The surface covered by this antibody Fv is a patch of strands and loops, part hydrophobic and part polar, on the tRNA-binding domain of cytoplasmic methionine–tRNA ligase from Arabidopsis thaliana. All structures and binding outcomes here are predictions, untested by experiment.

Target sequence: TMARLDIRVGKIVKAEKHPKADALYVEEIDVGGGEIRTVVSGLVKYIPLEEMQNRMVCVLCNLKPAKMRDIVSQAMVLAASSSDGSKVELVEPPKTANIGERVT

Starting Fv: VH: QVQLVQSGAEVKKPGASVKVSCKASGYDFLLYNMHWVRQAPGQGLEWMGYIDLIFGTVKYNEKFKGKATMTSDTSASTAYMELSSLRSDDTAVYYCARSPQYVRSFDYWGQGTTVTVSS VL: DIVMTQSPSTLSASVGDRVTITCKASQSISDFLAWYQQKPGKAPKLLISDGDYLESGVPSRFSGSGSGTEFTLTISSLQPDDFATYFCQQTKIFPYTFGQGTKLEIK

Computed backbone of the complex, before any changes:
């Protein structure tokens, strides 16, 4: 089991729709130190593609990689749902935070 | 191979409680939310809520708030649902089911746990 | 709560038939709809997510369509293994709700 969560500030440097899944994006996310991770997220129905580009996000970095419809996802981008579930928005780090900083 | 194995059938008296377990294997337990769904005899399916297994937070269907308590033990890859103050109309089959963090459909289900409440 | 209404409640058909089951939402759910098959004594099995995405391992004779408030599940050539009850589920707004089910009886 995971003893502690490793959540970092990251930046989505490229997002596109998953070729094999209508509800999924595939993102390349800079998580600091030049490390780019491929992340698959189920956000297509909630966030337009253009709003995904160049977004500062919170990234959970210490999950085991998982194959999501034939693409390996190396982390999880964090999002929050509205109380009724109808809206989902990316969790944003403070505007002054730097890419790669640990969220404590 | 993904599996969700639930605890066995329970027969209870009104007023008692029951705790149903759902043990997961074959996948990363934390990557999926765990949902609970009930099915009363001869009836349809009713979503009860889910637990976010990373943060331990729970979203209940308001109908079951106060009746159901959802918890987890991540070291054992096991989710639990406890039903309190049982009544005869709590008689049902209770299923656990997982959903991907990115998608809201339930791709794997436990085999179900029959809870019978009779006086 | 969003009410999901399925029709018909019971459907009798022969092997080889094309059958269609309809699910209507009381308000728009975009494409936040899943279809499940449930056989007696067993857990539901996911067939289709997102209104029309066929899940891995599900035979290609199953298909889904629709968006907004009306959705259909179609079985293009009914097989004996398809005897079951089918449920739709909306996943847009909490609480998630299921249709009442359609029992498909095979002659």
């Amino acid at each position: 089991t995971m003893a502690r969560l490793d959540i970092r500030v990251g930046k989505i440097v490229k997002a596109e729709k998953h070729p094999k899944a209508d509800a999924l994006y595939v993102e390349e996310i800079d998580v600091g130190g030049g490390e780019i991770r491929t992340v698959v997220s189920g956000l297509v129905k909630y966030i337009p593609l253009e709003e995904m580009q160049n977004r500062m996000v919170c990234v959970l970095c210490n999950l085991k990689p998982a194959k999501m419809r034939d693409i390996v996802s190396q982390a999880m981008v964090l999002a929050a749902s509205s109380s009724d579930g109808s809206k989902v928005e990316l969790v944003e780090p403070p505007k002054t935070a730097n890419i790669g900083e640990r969220v404590t | 191979q993904v599996q969700l194995v639930q605890s066995g059938a329970e027969v209870k008296k009104p007023g008692a409680s029951v705790k149903v377990s759902c043990k997961a294997s074959g996948y990363d337990f934390l990557l999926y939310n765990m949902h609970w769904v009930r099915q009363a005899p001869g009836q349809g399916l009713e979503w009860m809520g889910y637990i976010d297994l990373i943060f331990g937070t729970v979203k209940y269907n308001e109908k079951f708030k106060g009746k159901a308590t959802m918890t987890s033990d991540t070291s054992a890859s096991t989710a639990y649902m406890e039903l309190s103050s049982l009544r005869s109309d709590d008689t049902a089959v209770y299923y656990c089911a997982r959903s991907p963090q990115y998608v809201r459909s339930f791709d794997y289900w436990g085999q179900g746990t029959t809870v019978t409440v009779s006086s | 709560d969003i009410v999901m209404t399925q029709s018909p409640s019971t459907l009798s058909a022969s092997v080889g038939d094309r059958v269609t089951i309809t699910c209507k939402a009381s308000q728009s759910i975009s494409d936040f709809l899943a279809w499940y098959q449930q056989k007696p004594g067993k857990a539901p099995k996911l067939l289709i997510s997102d209104g029309d995405y066929l899940e891995s391992g599900v035979p290609s004779r199953f298909s889904g369509s629709g968006s907004g408030t009306e959705f259909t599940l179609t079985i293009s050539s009914l097989q004996p293994d398809d005897f079951a009850t089918y449920f739709c589920q909306q996943t847009k707004i909490f609480p998630y709700t299921f249709g009442q089910g359609t029992k498909l009886e095979i002659k």

Numbering is sequential along each chain and follows no antibody scheme. Binder residues are marked VH or VL, and unmarked residues belong to the target. Each variant is made from, and compared with, the best design so far, called the parent.

For VH Y102D, V103D and R104G with VL F32V, the model expects binding to fall sharply. In the parent, VH Tyr102 lies against Ser41, Gly42 and Met76, VH Arg104 hydrogen-bonds to Tyr46 and the Gly85 backbone, and VL Phe32 covers Lys45 and Tyr46. The variant cannot be placed reliably on the target. Removing these large side chains while adding carboxylates probably undermines the interface, though no single substitution can be blamed.

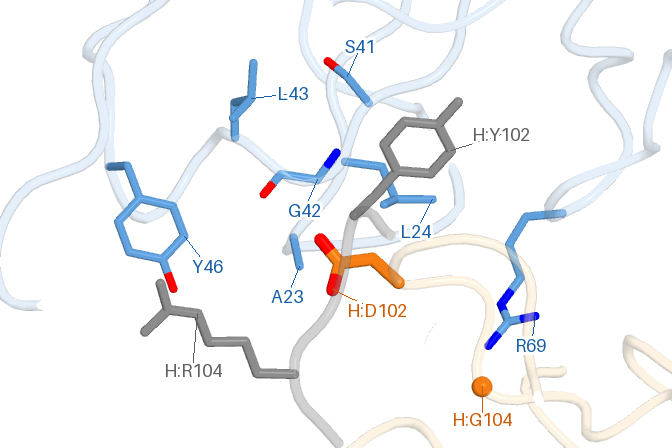
VH Y102D and R104G near Ser41, Gly42 and Tyr46, with old side chains gray, new ones orange and target residues blue. The close-ups each come from a single predicted structure, whose polar contacts are dashed; only those that persist from model to model count as bonds in the text.

Bearing VH L31E, I54F and R104K with VL S49D, the Fv is predicted to bind far less strongly. The parent sets VH Leu31 against Leu63 and VH Ile54 against Leu60 and Met76, while framework VL Ser49 makes no stable contact. Again, no dependable binding geometry emerges. One possible contributor is that lysine keeps the charge of VH Arg104 but lacks its flat, branched hydrogen-bonding group.

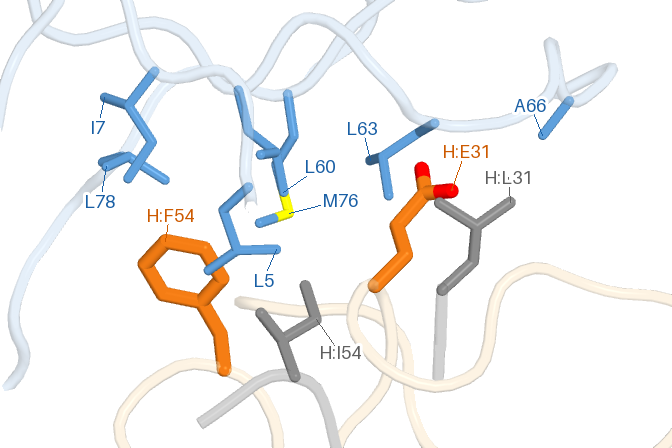
VH I54F and L31E near Leu60, Leu63 and Met76.

The expected effect of VL D50E on affinity is negligible, and the parent is retained. Glutamate still rests against Lys45 and also reaches Ala23, but the aspartate's salt bridge to Lys45 disappears, as does the hydrogen bond from the VL Asp31 backbone to that lysine. Added packing may offset the polar losses.

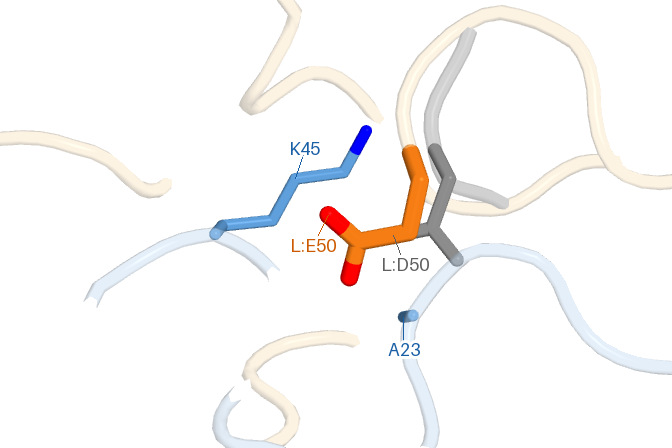
VL D50E beside Ala23 and Lys45.

Following VH D28E, the target is predicted to be bound better than by the parent, and the substitution is carried forward. The longer side chain moves from Lys64 to Ala66. Elsewhere, VH Tyr102 gains contact with Val88, VL Tyr53 shifts its packing from Arg69 to Asp22, and VL Asp50 approaches the like-charged Asp22. These mixed changes do not clearly explain the gain.

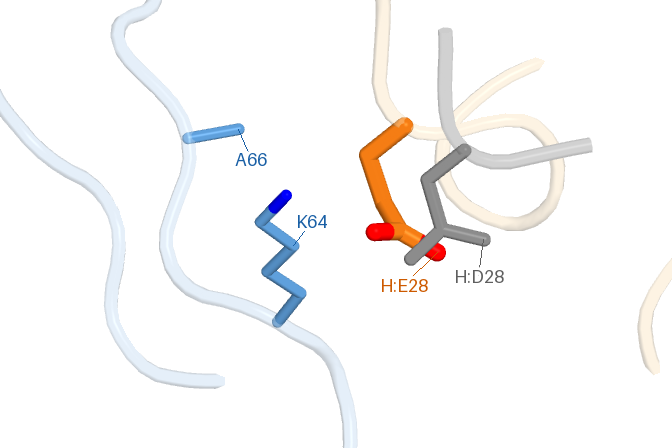
VH D28E beside Lys64 and Ala66.

The VH L31Q variant's modelled affinity rises above the parent's, so it becomes the new parent. Leucine contacts Leu63 and Met76, whereas glutamine lies against Ala66 and hydrogen-bonds to the Lys64 backbone. VH Ile54 picks up Leu63, and the VL Asp31 backbone regains its bond to Lys45. A neutral amide plausibly suits this spot, where backbone polar groups adjoin nonpolar side chains.

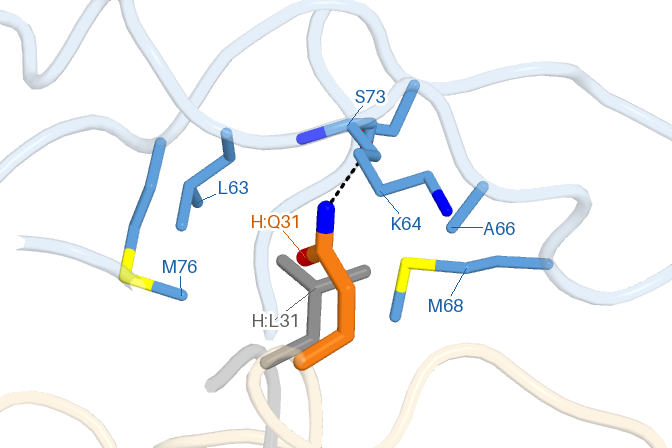
VH L31Q among Leu63, Lys64, Ala66 and Met76.

For VH P100F, Q101H and Y102L with VL I93L, the model expects binding to rise, and all four are kept. Where proline meets only Met68, VH Phe100 also reaches Leu24, Val40 and Ser41. VH His101 retains Met76, adds Ser41 and Leu43, and hydrogen-bonds to the backbones of Gly42 and Val77. VH Leu102 preserves tyrosine's contacts with Leu43, Ala79 and Val88, trading a hydrogen bond to Ala79 for packing against Tyr46 and a bond to it from its own backbone. VL Leu93 settles more closely against Asp84 and Ser86. VH Gln31 loses its Lys64 bond but joins VH Tyr32 on Met68. Fuller coverage of the hydrophobic surface probably underlies the collective gain.

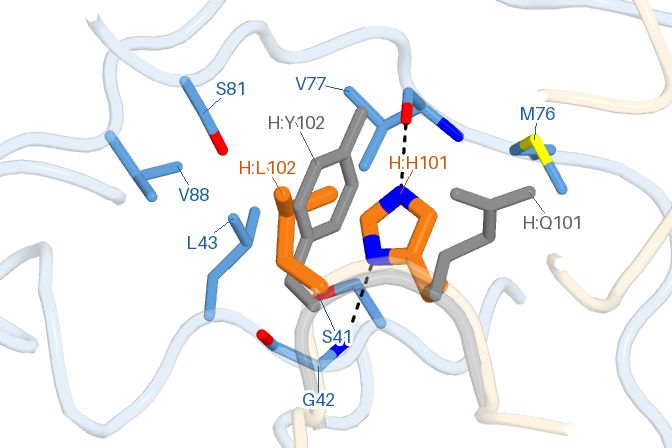
VH Y102L and Q101H among Gly42, Leu43, Met76, Val77 and Val88.

Bearing VH I54V, L102G, V103L and R104G, the Fv is predicted to bind less strongly. The glycines give up leucine's packing around Leu43 and arginine's hydrogen bonds to Tyr46, Ser81 and Gly85. The smaller VH Val54 holds Met76 but loses Leu5 and Leu60. The Fv shifts on the target, and new contacts from VH Leu103 to Ala23 and Leu24 apparently fail to compensate.

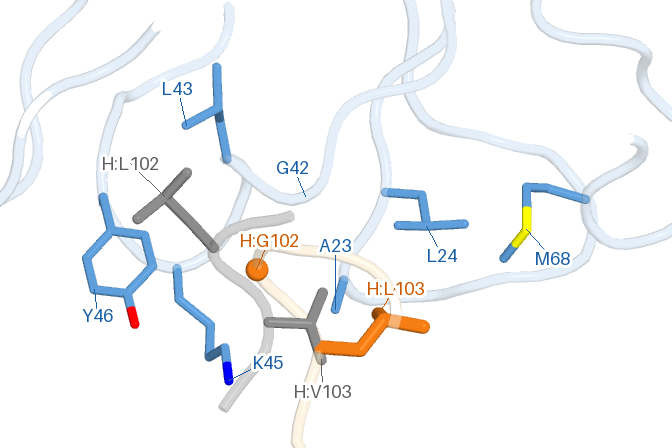
VH L102G and V103L near Ala23, Leu24, Leu43 and Tyr46.

The computed effect of VH H101Q on affinity is detrimental. Restoring glutamine leaves only the Met76 contact, without histidine's bonds to Gly42 and Val77, and neighbouring VH Leu102 loses Leu43 and Ala79. This reversion isolates a contribution from histidine, whose compact ring probably holds its nitrogens toward the target backbone.

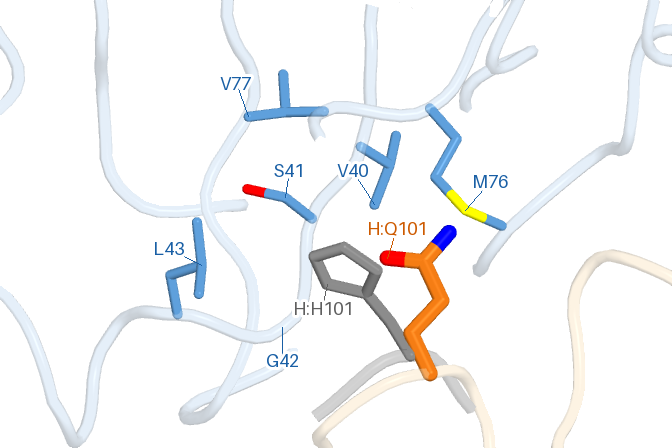
VH H101Q beside Gly42, Met76 and Val77.

Following VH H101Y and R104E with VL D31Q and L93Y, the target is predicted to be bound far worse than by the parent. Histidine's hydrogen bonds give way to one with the Ala79 backbone, and VH Glu104 merely grazes Lys45, abandoning arginine's network. VL Gln31 loses the salt bridge and backbone bond to Lys45, while VL Tyr93 keeps Ser86 but not Asp84. Losing several polar anchors together may explain the size of the drop.

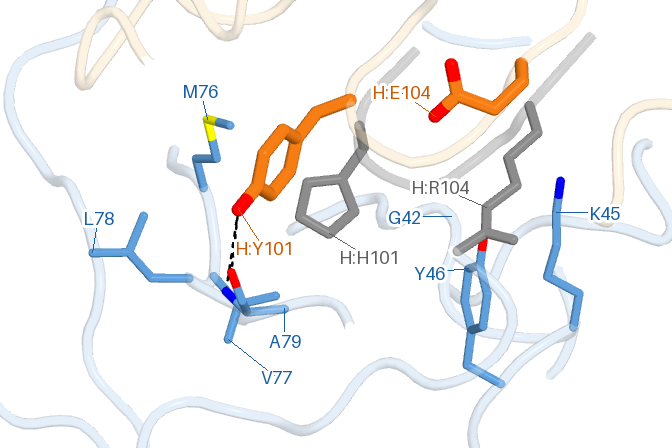
VH H101Y and R104E near Gly42, Lys45, Tyr46 and Ala79.

The VH V103L variant's modelled affinity sinks below the parent's. Leucine keeps valine's contact with Gly42 and adds Ala23 and Leu24, but VH Gln31 and VH Tyr32 leave Met68, and VH Phe55 leaves Ile7. The extra bulk may disturb how the other loops sit.

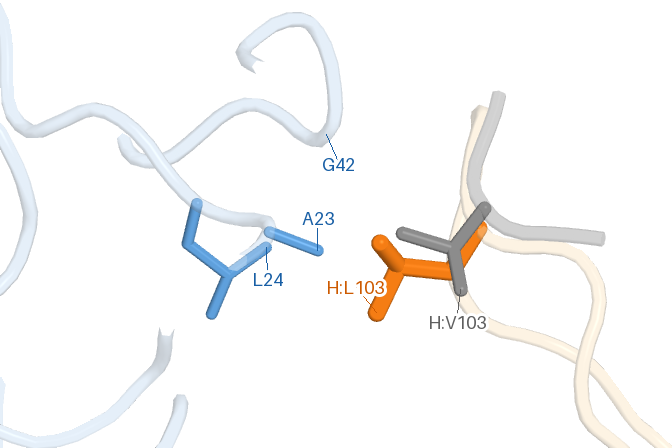
VH V103L beside Ala23, Leu24 and Gly42.

For VH H101Y alone, the model expects binding to fall. Tyrosine retains Met76 and bonds to the Ala79 backbone, but forfeits histidine's interactions with Ser41, Gly42, Leu43 and Val77. VH Leu102 also stops packing against Tyr46. Together with the glutamine result, this suggests that the site depends on histidine's particular size and hydrogen-bonding geometry.

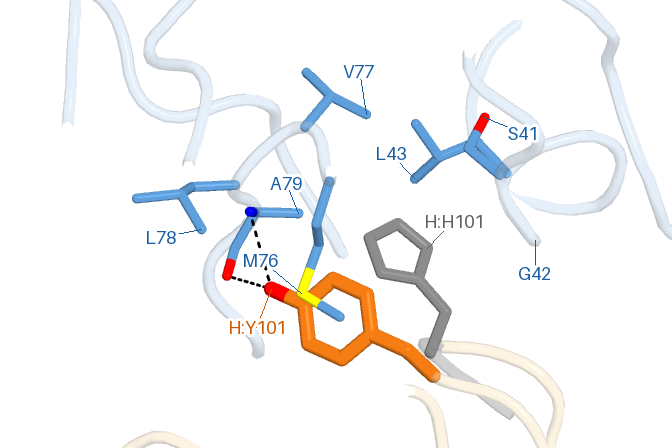
VH H101Y among Gly42, Met76, Val77 and Ala79.

Bearing the VH E28D reversion, the Fv is predicted to bind less strongly. Glutamate lies against Lys64 in this parent, whereas aspartate only brushes Ala66. VH Arg104 also loses its bond to Ser81. Glutamate is thus favored in two backgrounds, and since the charge is unchanged, length or flexibility is the likely reason.

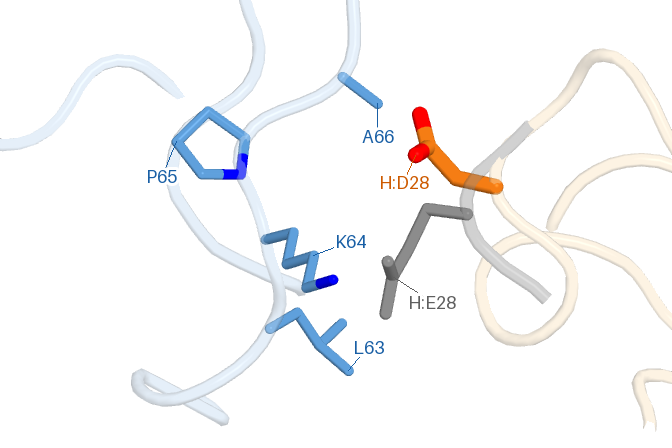
VH E28D near Lys64 and Ala66.

The expected effect of VH E28A with VL F32V, D50N and K92H on affinity is detrimental. VH Ala28 still contacts Lys64 and adds Ala66, and VL His92 rests on Ser86. However, VL Val32 no longer reaches Lys45 or Tyr46, and neutral VL Asn50 touches Lys45 without a salt bridge. A looser hold on this target loop is a plausible cause, although the substitutions are not tested separately.

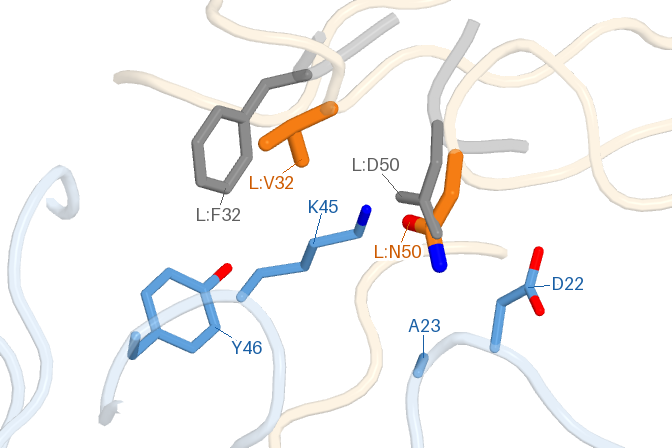
VL D50N and F32V near Asp22, Lys45 and Tyr46.

Following VH L30T, the target is predicted to be bound far worse than by the parent. Leucine sits against Leu63, which the shorter, more polar threonine scarcely reaches. VH His101 also loses its Ser41 contact and Gly42 bond, and VH Phe55 leaves Ile7. The leucine pairing may therefore help seat the wider interface.

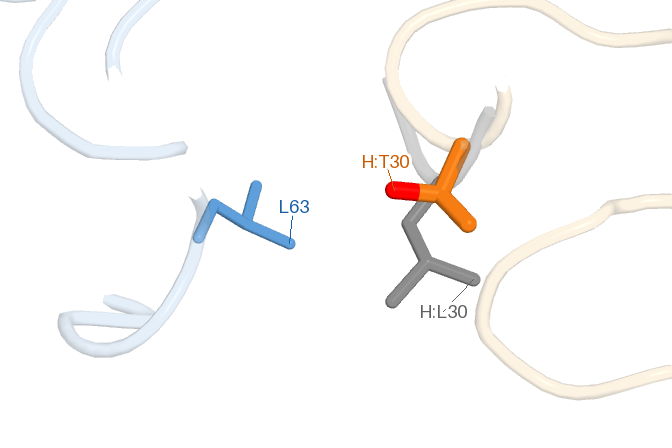
VH L30T beside Leu63.

The VH I54F variant's modelled affinity drops below the parent's. Phenylalanine keeps Leu60 and Met76 and exchanges Leu5 for Ile7 and Leu78. Meanwhile, VH Phe55 loses Ile7, and VH Gln31 and VH Tyr32 lose Met68. The ring may crowd its neighbour, but the same losses recur in unrelated variants, so this explanation is tentative.

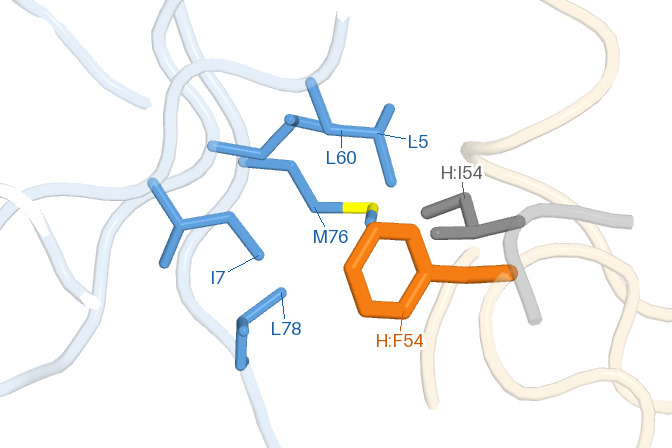
VH I54F among Leu5, Ile7, Leu60, Met76 and Leu78.

The best design overall carries VH D28E, L31Q, P100F, Q101H and Y102L with VL I93L. Its interface is modelled with confidence, and its predicted binding is far better than that of the starting Fv.

Final Fv: VH: QVQLVQSGAEVKKPGASVKVSCKASGYEFLQYNMHWVRQAPGQGLEWMGYIDLIFGTVKYNEKFKGKATMTSDTSASTAYMELSSLRSDDTAVYYCARSFHLVRSFDYWGQGTTVTVSS VL: DIVMTQSPSTLSASVGDRVTITCKASQSISDFLAWYQQKPGKAPKLLISDGDYLESGVPSRFSGSGSGTEFTLTISSLQPDDFATYFCQQTKLFPYTFGQGTKLEIK

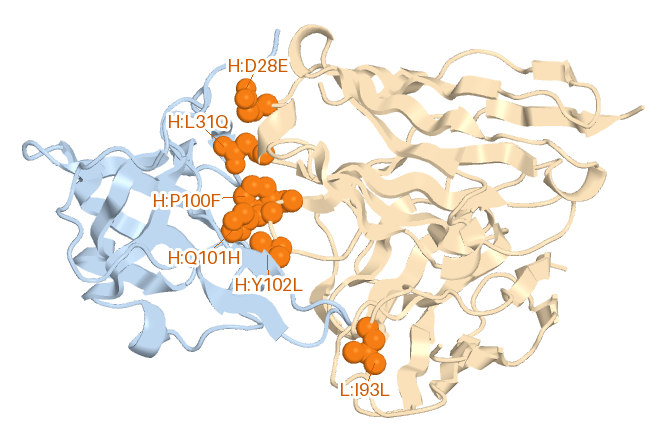
The final complex, with the target pale blue, the Fv pale orange and side chains that differ from the start as orange spheres.

Against this target, the predictions favor a CDR-H3 that combines hydrophobic packing with well-placed hydrogen bonds. VH His101, bonding to the Gly42 and Val77 backbones, has the clearest individual support. VH Phe100 and VH Leu102 cover the nonpolar surface on either side, though their benefit is seen only within a group. VH Arg104 engages Tyr46, Ser81 and Gly85, and every variant replacing it fares worse, always with other substitutions present.

Around this core, the model prefers leucine at VH 30 against Leu63, glutamate over aspartate at VH 28, and glutamine over leucine at VH 31. The favored design also keeps acidic VL Asp31 and VL Asp50 paired with Lys45, and aromatic VL Phe32 across Lys45 and Tyr46. The predictions argue against stripping CDR-H3 of its large side chains or making it acidic, against a short polar residue at VH 30, and against enlarging VH Ile54 or VH Val103, where added local contacts come with losses elsewhere.